A minibinder for an IS200/IS605 family transposase

The binder covers a broad surface of an IS200/IS605 family transposase from Bacteroidota, made up of several beta strands and the helices and loops beside them. Aromatic and aliphatic side chains share this surface with arginines and glutamates. The binder has 72 residues, arranged as three strands followed by two helices. All structures and outcomes described here are a model's predictions, plausible but untested by experiment.

Target sequence: MPQSLAKVYLHITFSTKNRENRIDSAIEHRLYDYLGGICKGLECFPVQIGGYQNHVHLLCTLSRKTTLAELLEALKKNSSKWIKSIDTKYENFYWQRGYGVFSVNPSEVDVVKQYIINQHEHHRVRTFEEEYRAFLKKYKVDFDERYLWD

Starting binder sequence: GRFIDLAFLNDDGSELAIATFYVSDNSDEPILAAVALFEDYTLEEIQSGKYLEKVEEIKKLGKEIIKKLLNQ

Backbone model:
């Protein structure tokens, strides 16, 4: 008998090595479909997948039978192998070490979904603007005020 | 609303994390839309929850920074 009815939503992000633009228009939708297939196979159902040039964003549920580490390893390892198998032009494709993962409150899922849907537009604007980075006491933080639109 | 990108840096200027927050016109509370940590975490550290503790710290700090920036 289930102990909880709450779904766990995760936003997962990972980037190509050195943030090089290795995800071209020829493969990006195939990559999103492949990542979705990995998620479905682990019962971590995809809500939205997207990205732009050098990174991917995945919003999905987390299966009670799959650990976060198992999901992350499957996504990066299998997709890297798959991309290399498509064409020799991708033989030097690598993901950067590191992870972007957090649990998303159900009330905020739509915000994250829209962020993922709009990746092409978001990064087109960012590419043409100066970037800022914030520094904190412990972790030095930079920020980008030019994304503060009216 | 608007998205604001924050980069959290190590003392040497290299990137520790990037976090994106959404700020709506109708609320003072920023919403975390995306985060990436660039530190190496072992599978054991991810399973232990240390990675997610770092994410919660970034989320808290990022919200505080954005609130201060928008009020100043």
């Amino acid at each position: 008998m289930p102990q909880s009815l709450a779904k766990v939503y995760l936003h997962i992000t990972f980037s190509t090595k050195n943030r090089e633009n290795r995800i071209d228009s020829a493969i990006e939708h195939r990559l999103y479909d492949y990542l979705g297939g990995i998620c479905k196979g682990l019962e971590c159902f995809p809500v939205q997948i997207g990205g732009y040039q050098n990174h991917v964003h995945l919003l999905c549920t987390l299966s009670r039978k799959t650990t976060l580490a198992e999901l992350l390893e499957a996504l990066k390892k299998n997709s890297s192998k798959w991309i290399k198998s498509i064409d020799t032009k991708y033989e030097n494709f690598y993901w950067q070490r590191g992870y972007g993962v957090f649990s998303v409150n159900p009330s905020e899922v739509d915000v994250v979904k829209q962020y993922i849907i709009n990746q092409h537009e978001h990064h087109r604007v960012r590419t043409f603007e100066e970037e800022y980075r914030a520094f904190l006491k412990k972790y030095k933080v930079d920020f980008d005020e030019r994304y503060l639109w009216d | 609303g608007r998205f604001i990108d924050l980069a959290f840096l190590n003392d040497d200027g290299s990137e520790l994390a990037i976090a994106t927050f959404y700020v709506s016109d109708n609320s003072d509370e920023p919403i975390l839309a995306a985060v990436a940590l660039f530190e190496d975490y072992t599978l054991e550290e991810i399973q232990s929850g240390k990675y997610l503790e770092k994410v919660e710290e970034i989320k808290k700090l990022g919200k505080e920074i954005i609130k201060k920036l928008l009020n100043q």

Each variant is built on and compared with the baseline, the best design so far. Residues belong to the binder unless marked as the target's.

The variant p.Ala7Pro/p.Glu15Pro ranks about level with the starting design, which remains the baseline. Proline has no backbone NH to donate, and in the first strand it trades Ala7's hydrogen bond with target Ala134 for contact with target Tyr132, Phe135 and Leu136. Loop residue 15 loses its salt bridge to target Arg19. The binder shifts, and gains may offset losses.

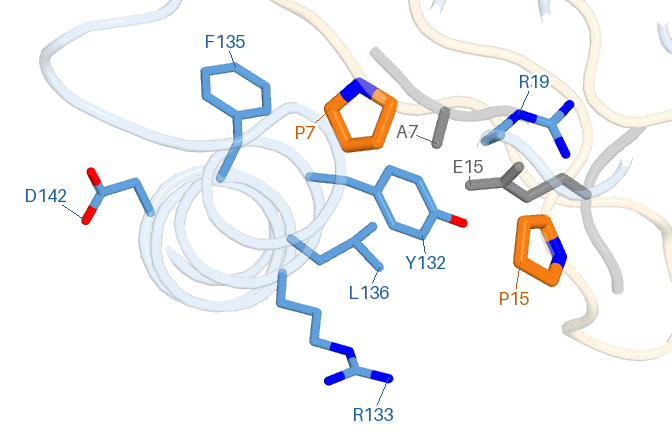
p.Ala7Pro/p.Glu15Pro, with old side chains in gray, new ones in orange, and target residues including Arg19, Tyr132 and Phe135 in blue. Only one of the repeated predictions is pictured each time, with dashes for its possible hydrogen bonds; only those that persist from model to model count as bonds in the text.

With p.Ala34Glu/p.Glu57Phe/p.Leu70Phe, the design ranks lower. The model cannot place it reliably on the target. Ala34, in the third strand, lies against target Tyr115 in the baseline, whereas the two helix positions have no stable contact. A charge buried at position 34 is therefore a plausible cause.

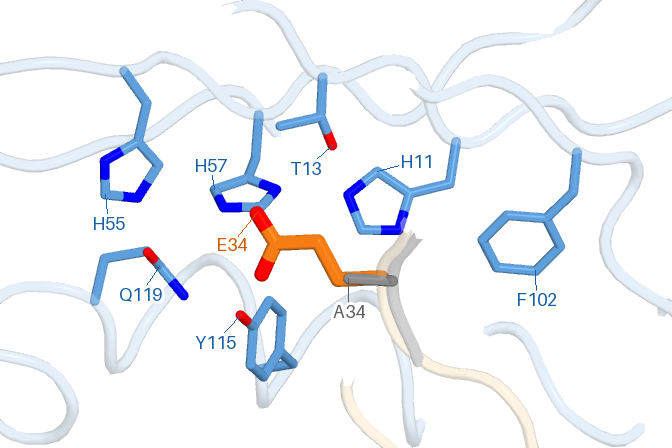
p.Ala34Glu superimposed on the baseline pose, with target His11, His57 and Tyr115.

The pair p.Val35Ile/p.Ala36Phe is expected to enhance affinity greatly and becomes the baseline. In the third strand, Ile35 keeps valine's contact with target Phe102. Where Ala36 only grazes the surface, Phe36 spreads across target Thr13, Phe14, Ser15, Gln96 and Gly98 to Gly100. Glycines leave room for a flat ring to approach the backbone, so Phe36 probably supplies much of the gain, although neither replacement is tested alone.

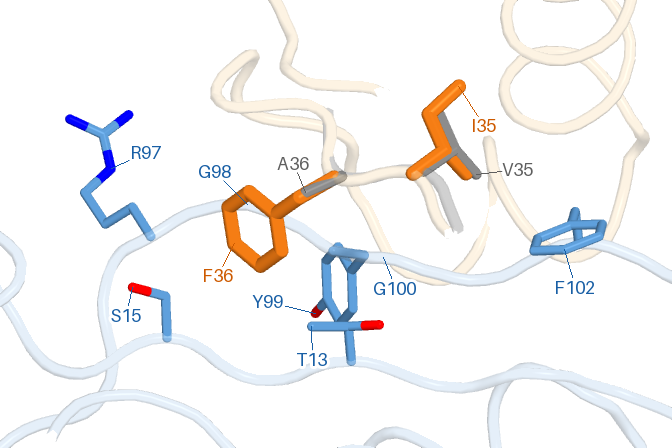
p.Val35Ile/p.Ala36Phe with target Thr13, Gly98, Tyr99, Gly100 and Phe102.

The variant p.Phe36Ala/p.Leu69Tyr comes out far behind in the prediction. No dependable complex emerges. It removes the new ring and also alters Leu69, which meets target Tyr132 and Phe143 from the second helix. This fits an anchoring role for Phe36, though both replacements may contribute.

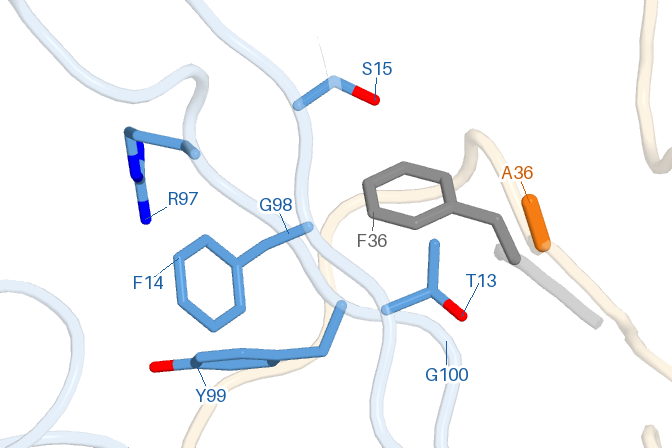
p.Phe36Ala with target Thr13, Ser15, Gly98 and Tyr99.

The loop replacements p.Phe38Gln/p.Tyr41Trp are computed to be unfavorable. Gln38 exchanges phenylalanine's contact with target Gln96 for a hydrogen bond to target Arg19, while Trp41 loses tyrosine's faint touch on target Tyr99. Nearby, Phe36 gives up some packing and Leu37 loses its backbone hydrogen bond with target Tyr99, suggesting that this loop helps seat the third strand.

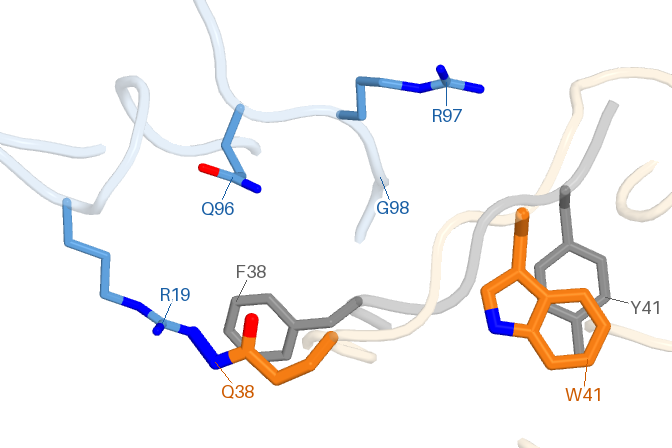
p.Phe38Gln/p.Tyr41Trp with target Arg19, Gln96 and Arg97.

Introducing p.Ala34Ser/p.Gln47Glu gives a much poorer predicted binder. Ser34 still rests against target Tyr115, but Glu47, in the first helix, loses glutamine's hydrogen bond to target Thr67 and most of its contact with target Thr67 and Ala69. Glutamate lacks the amide's hydrogen bond donor, and burying a serine hydroxyl may also be costly. The contacts only partly explain so large a drop.

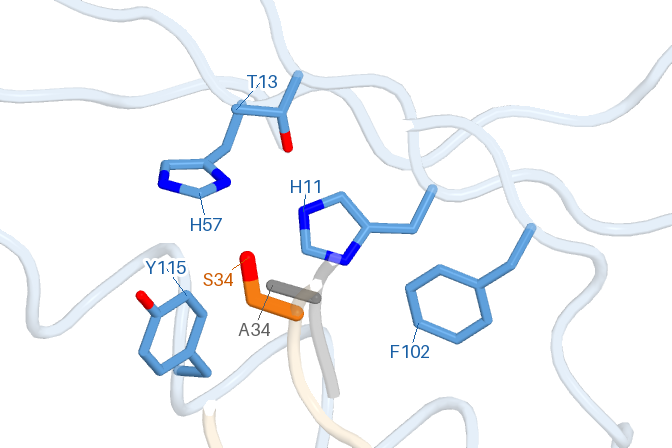
p.Ala34Ser with target His11, His57 and Tyr115.

The combination p.Leu9Tyr/p.Leu37Asp/p.Phe38Asn ranks far lower. The binder shifts, and backbone hydrogen bonds disappear between position 9 and target Ala134 and Leu136, and between position 37 and target Tyr99. Residue 38 leaves target Gln96 to hydrogen bond with target Arg19, which apparently cannot compensate for loosening both the first and third strands.

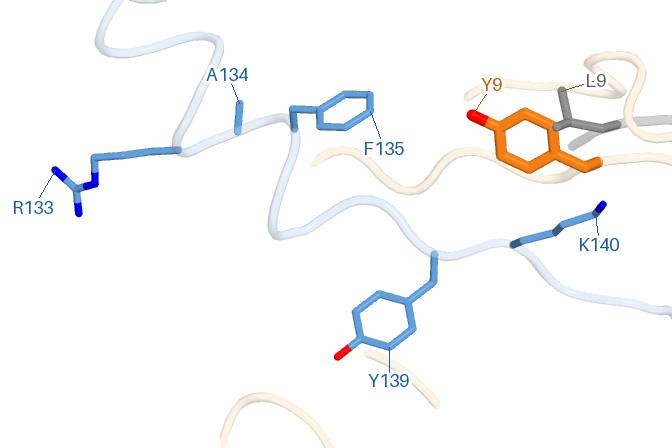
p.Leu9Tyr with target Arg133, Ala134, Tyr139 and Lys140.

Next, p.Ala7Met/p.Ala34Asp/p.Gln47Glu is expected to reduce affinity sharply. Its placement is too uncertain for new contacts to be read. In the baseline, Ala7 pairs with the target backbone at Tyr132 and Ala134, Ala34 meets target Tyr115, and Gln47 bonds to target Thr67. Acids at 34 and 47 recur from earlier setbacks, making them likely contributors.

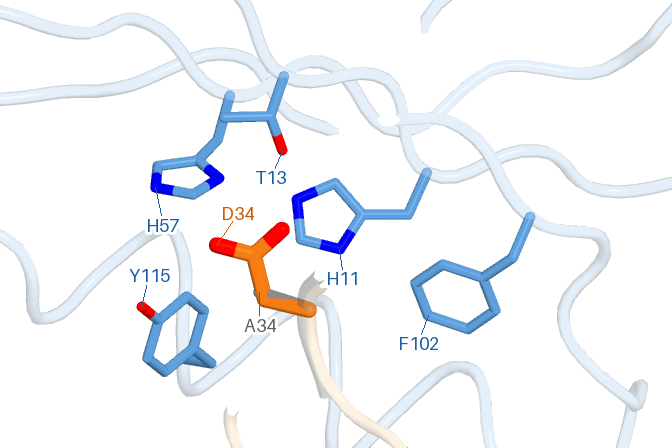
p.Ala34Asp overlaid on the baseline pose, with target His57, Phe102 and Tyr115.

The variant p.Glu15Asp/p.Lys54Ala comes out behind in the prediction. The shorter Asp15 forms its salt bridge with target Arg133 instead of target Arg19, while helix position 54 has no lasting contact before or after. Gln47 also lets go of target Thr67, so part of the cost may be indirect.

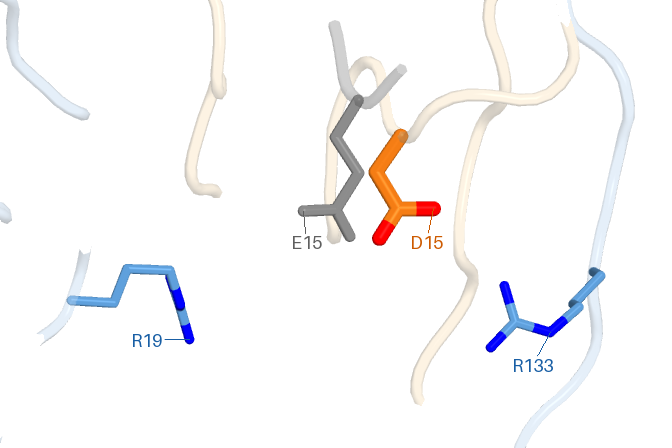
p.Glu15Asp with target Arg19 and Arg133.

Together, p.Asp11Tyr/p.Ala33Tyr/p.Tyr51Ile are computed to be strongly unfavorable. The model finds no convincing arrangement. Isoleucine lacks the hydroxyl with which Tyr51, in the second helix, bonds to the backbone of target Tyr99 and Val101. Tyrosine may also be too bulky where Ala33 meets target Tyr115. Loop residue Asp11 has little contact to lose.

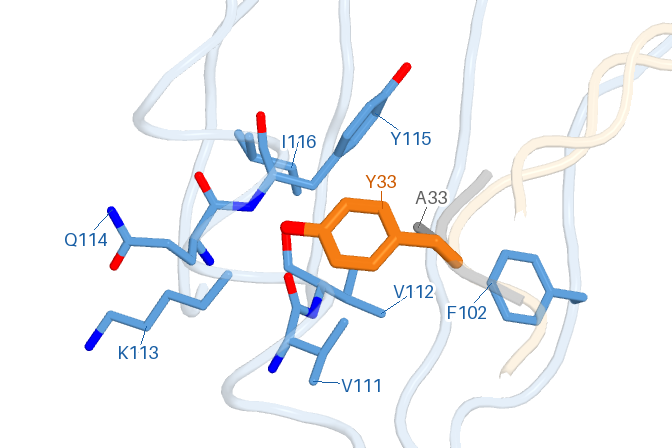
p.Ala33Tyr superimposed on the baseline pose, with target Val111, Val112 and Tyr115.

With p.Ala7Leu/p.Leu69Tyr, the design is a poorer predicted binder. Leu7 keeps the backbone bond to target Ala134 but loses the one to target Tyr132, along with contact with target Arg133. Tyr69 still meets target Tyr132 but leaves target Phe143. The larger side chains may fit less closely, and the third strand also loses contacts at Phe36 and Leu37.

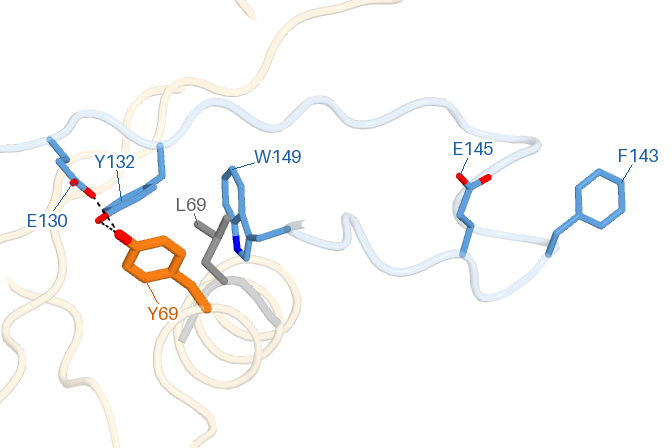
p.Leu69Tyr with target Tyr132 and Phe143.

The variant p.Asp5Asn/p.Ala7Val/p.Ala33Leu ranks higher, and all three replacements join the baseline. Asp5 sits near the like charge of target Glu129, whereas neutral Asn5 hydrogen bonds to it, and backbone pairing extends to target Glu130. Val7, whose branched side chain suits a strand, adds contact with target Glu131. Leu33 keeps alanine's contacts and reaches the hydrophobic target residues Val111 and Val112. Each change could help, but their shares cannot be separated.

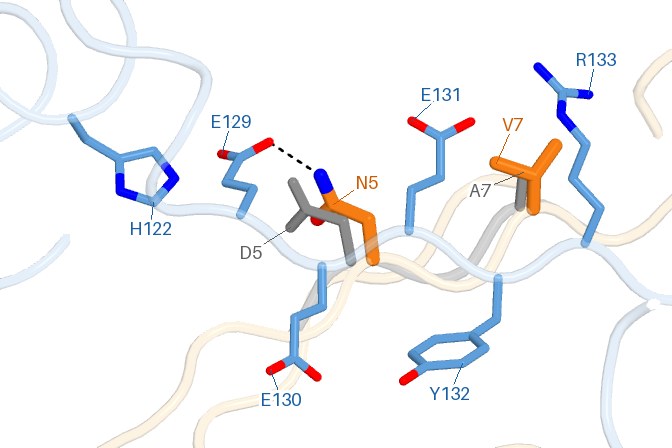
p.Asp5Asn/p.Ala7Val with target Glu129, Glu131, Tyr132 and Arg133.

The set p.Arg2Lys/p.Ala34Phe/p.Gln47Glu is expected to reduce affinity. Lys2 preserves the first strand's salt bridge to target Glu130. Phe34 presses against target Thr13, His57 and Tyr115, where alanine now makes little contact, while Glu47 trades the hydrogen bond to target Thr67 for contact with target Ala69. That lost bond or crowding by the ring could be responsible.

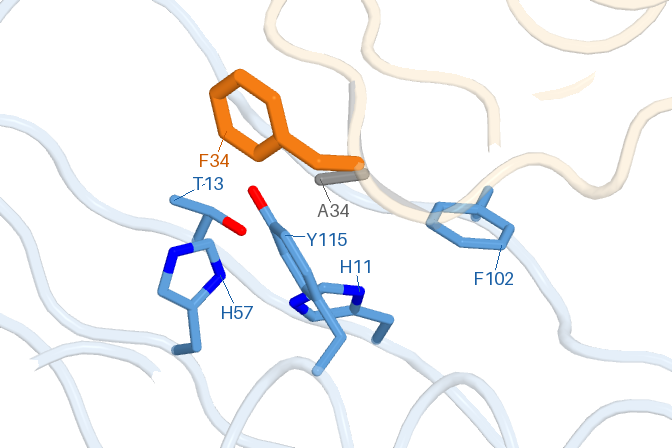
p.Ala34Phe with target Thr13, His57 and Tyr115.

The pair p.Ile18Leu/p.Ala34Phe ranks lower. Phe34 makes the same added contacts, this time with Gln47 intact. In the second strand, residue 18 loses its faint touch on target Arg19, and Thr20 parts from target Tyr115. The repeated setback suggests that a ring at 34 crowds the interface even as it touches more of the target.

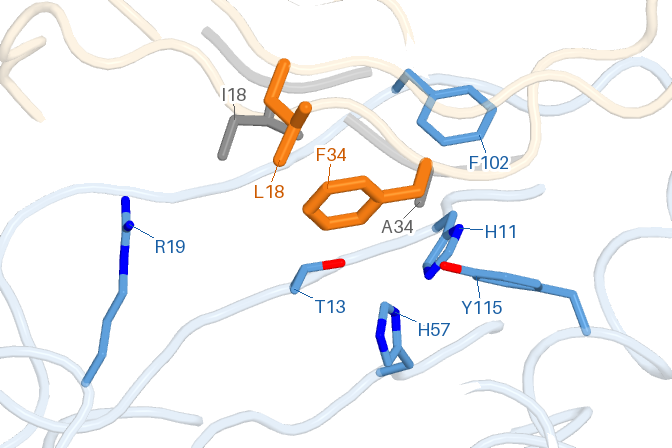
p.Ile18Leu/p.Ala34Phe with target Arg19, His57 and Tyr115.

Combining p.Phe36Ala/p.Tyr51Asp yields a far poorer predicted binder. No trustworthy bound position is found. Both aromatic rings that engage the target segment from Gln96 to Val101 are gone, and aspartate is probably too short to reproduce Tyr51's bonds to the target backbone.

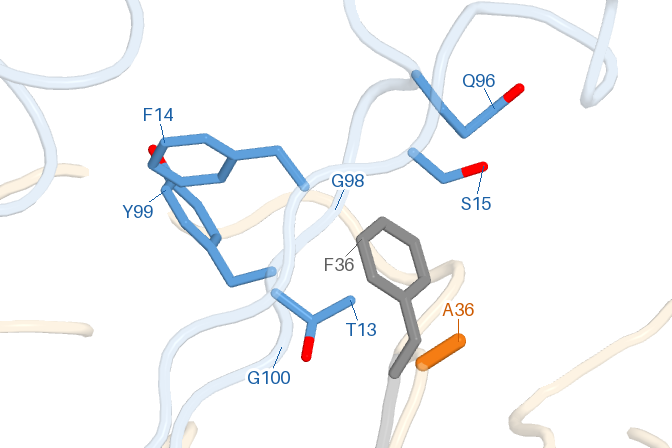
p.Phe36Ala overlaid on the baseline pose, with target Gln96, Gly98, Tyr99 and Gly100.

The variant p.Phe3Tyr/p.Ile31Gly is computed to be highly unfavorable. In the first strand, Tyr3 retains phenylalanine's contacts with target Tyr115, His122 and Glu130. In the third, Gly31 all but loses isoleucine's contact with target Glu108. Glycine's flexibility may also destabilize that strand, though a cost from the added hydroxyl cannot be excluded.

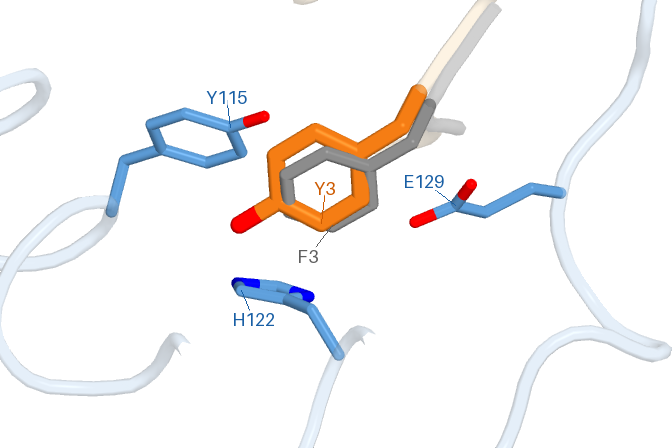
p.Phe3Tyr with target Tyr115, His122 and Glu129.

With p.Leu9Glu/p.Glu57Gln/p.Ile65Val, the design comes out behind in the prediction. Glu9 keeps its backbone pairing and gains a salt bridge to target Arg133, but gives up leucine's packing against target Ala134 and Phe135. In the second helix, residue 57 moves from target Tyr139 to Val141, and residue 65 from target Val141 to Leu148 and Trp149. The salt bridge may not repay the lost hydrophobic contact, but the contacts single out no cause.

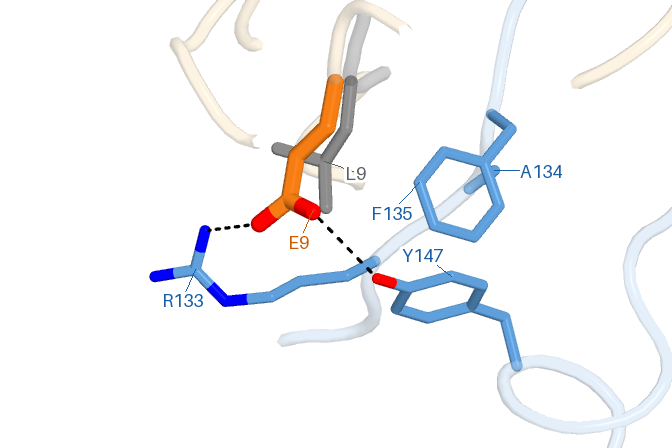
p.Leu9Glu with target Arg133, Ala134 and Phe135.

The pair p.Arg2Lys/p.Leu52Phe comes out ahead in the prediction and becomes the baseline. In the second helix, Phe52 keeps leucine's contact with target Leu68 and extends to target Val101, while Leu43 gains contact with target Leu72 and Tyr99. Lys2 here loses the salt bridge to target Glu130, so fuller hydrophobic packing is the likelier explanation.

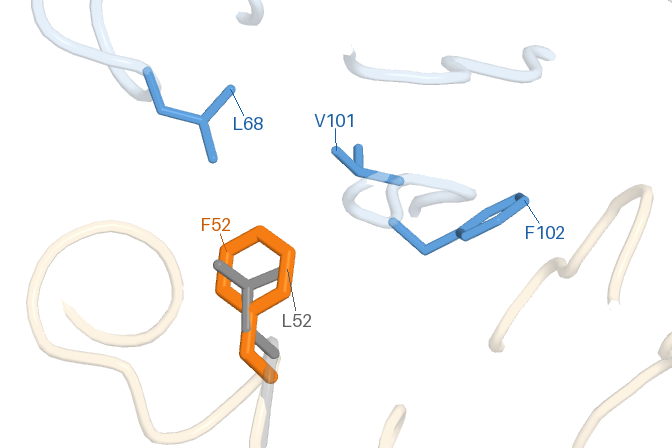
p.Leu52Phe with target Leu68, Val101 and Phe102.

This baseline is the best design overall, carrying p.Arg2Lys/p.Asp5Asn/p.Ala7Val/p.Ala33Leu/p.Val35Ile/p.Ala36Phe/p.Leu52Phe. It ranks far higher than the starting design, and its interface is predicted with confidence.

Final binder sequence: GKFINLVFLNDDGSELAIATFYVSDNSDEPILLAIFLFEDYTLEEIQSGKYFEKVEEIKKLGKEIIKKLLNQ

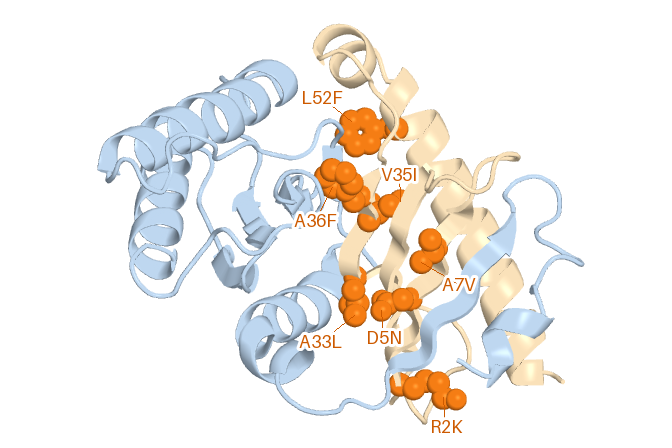
The final complex, with the target in pale blue, the binder in pale orange, and side chains that differ from the start as orange spheres.

The predictions favor a binder that pairs with the target's backbone and fills the hydrophobic patches alongside. The first strand follows target Phe128 to Leu136, with phenylalanine at 3, a neutral amide at 5 beside target Glu129, valine at 7 and leucine at 9. The third strand does best with aliphatic side chains at 31, 33, 35 and 37, and an aromatic ring at 36 over target Gly98 to Gly100. From the helices, Gln47 and Tyr51 supply hydrogen bonds, Phe52 spans target Leu68 and Val101, and Ile65 and Leu69 cover target Phe143. In the loops, the favored design retains Glu15 and Phe38.

The predictions disfavor polar, charged or bulky side chains in place of Ala34, an acid at 47, glycine at 31, tyrosine at 69, and removal of the rings at 36 and 51. Because every variant combines replacements, these preferences are inferences. Across them, added bulk appears most useful where it reaches open surface and leaves the backbone pairing intact.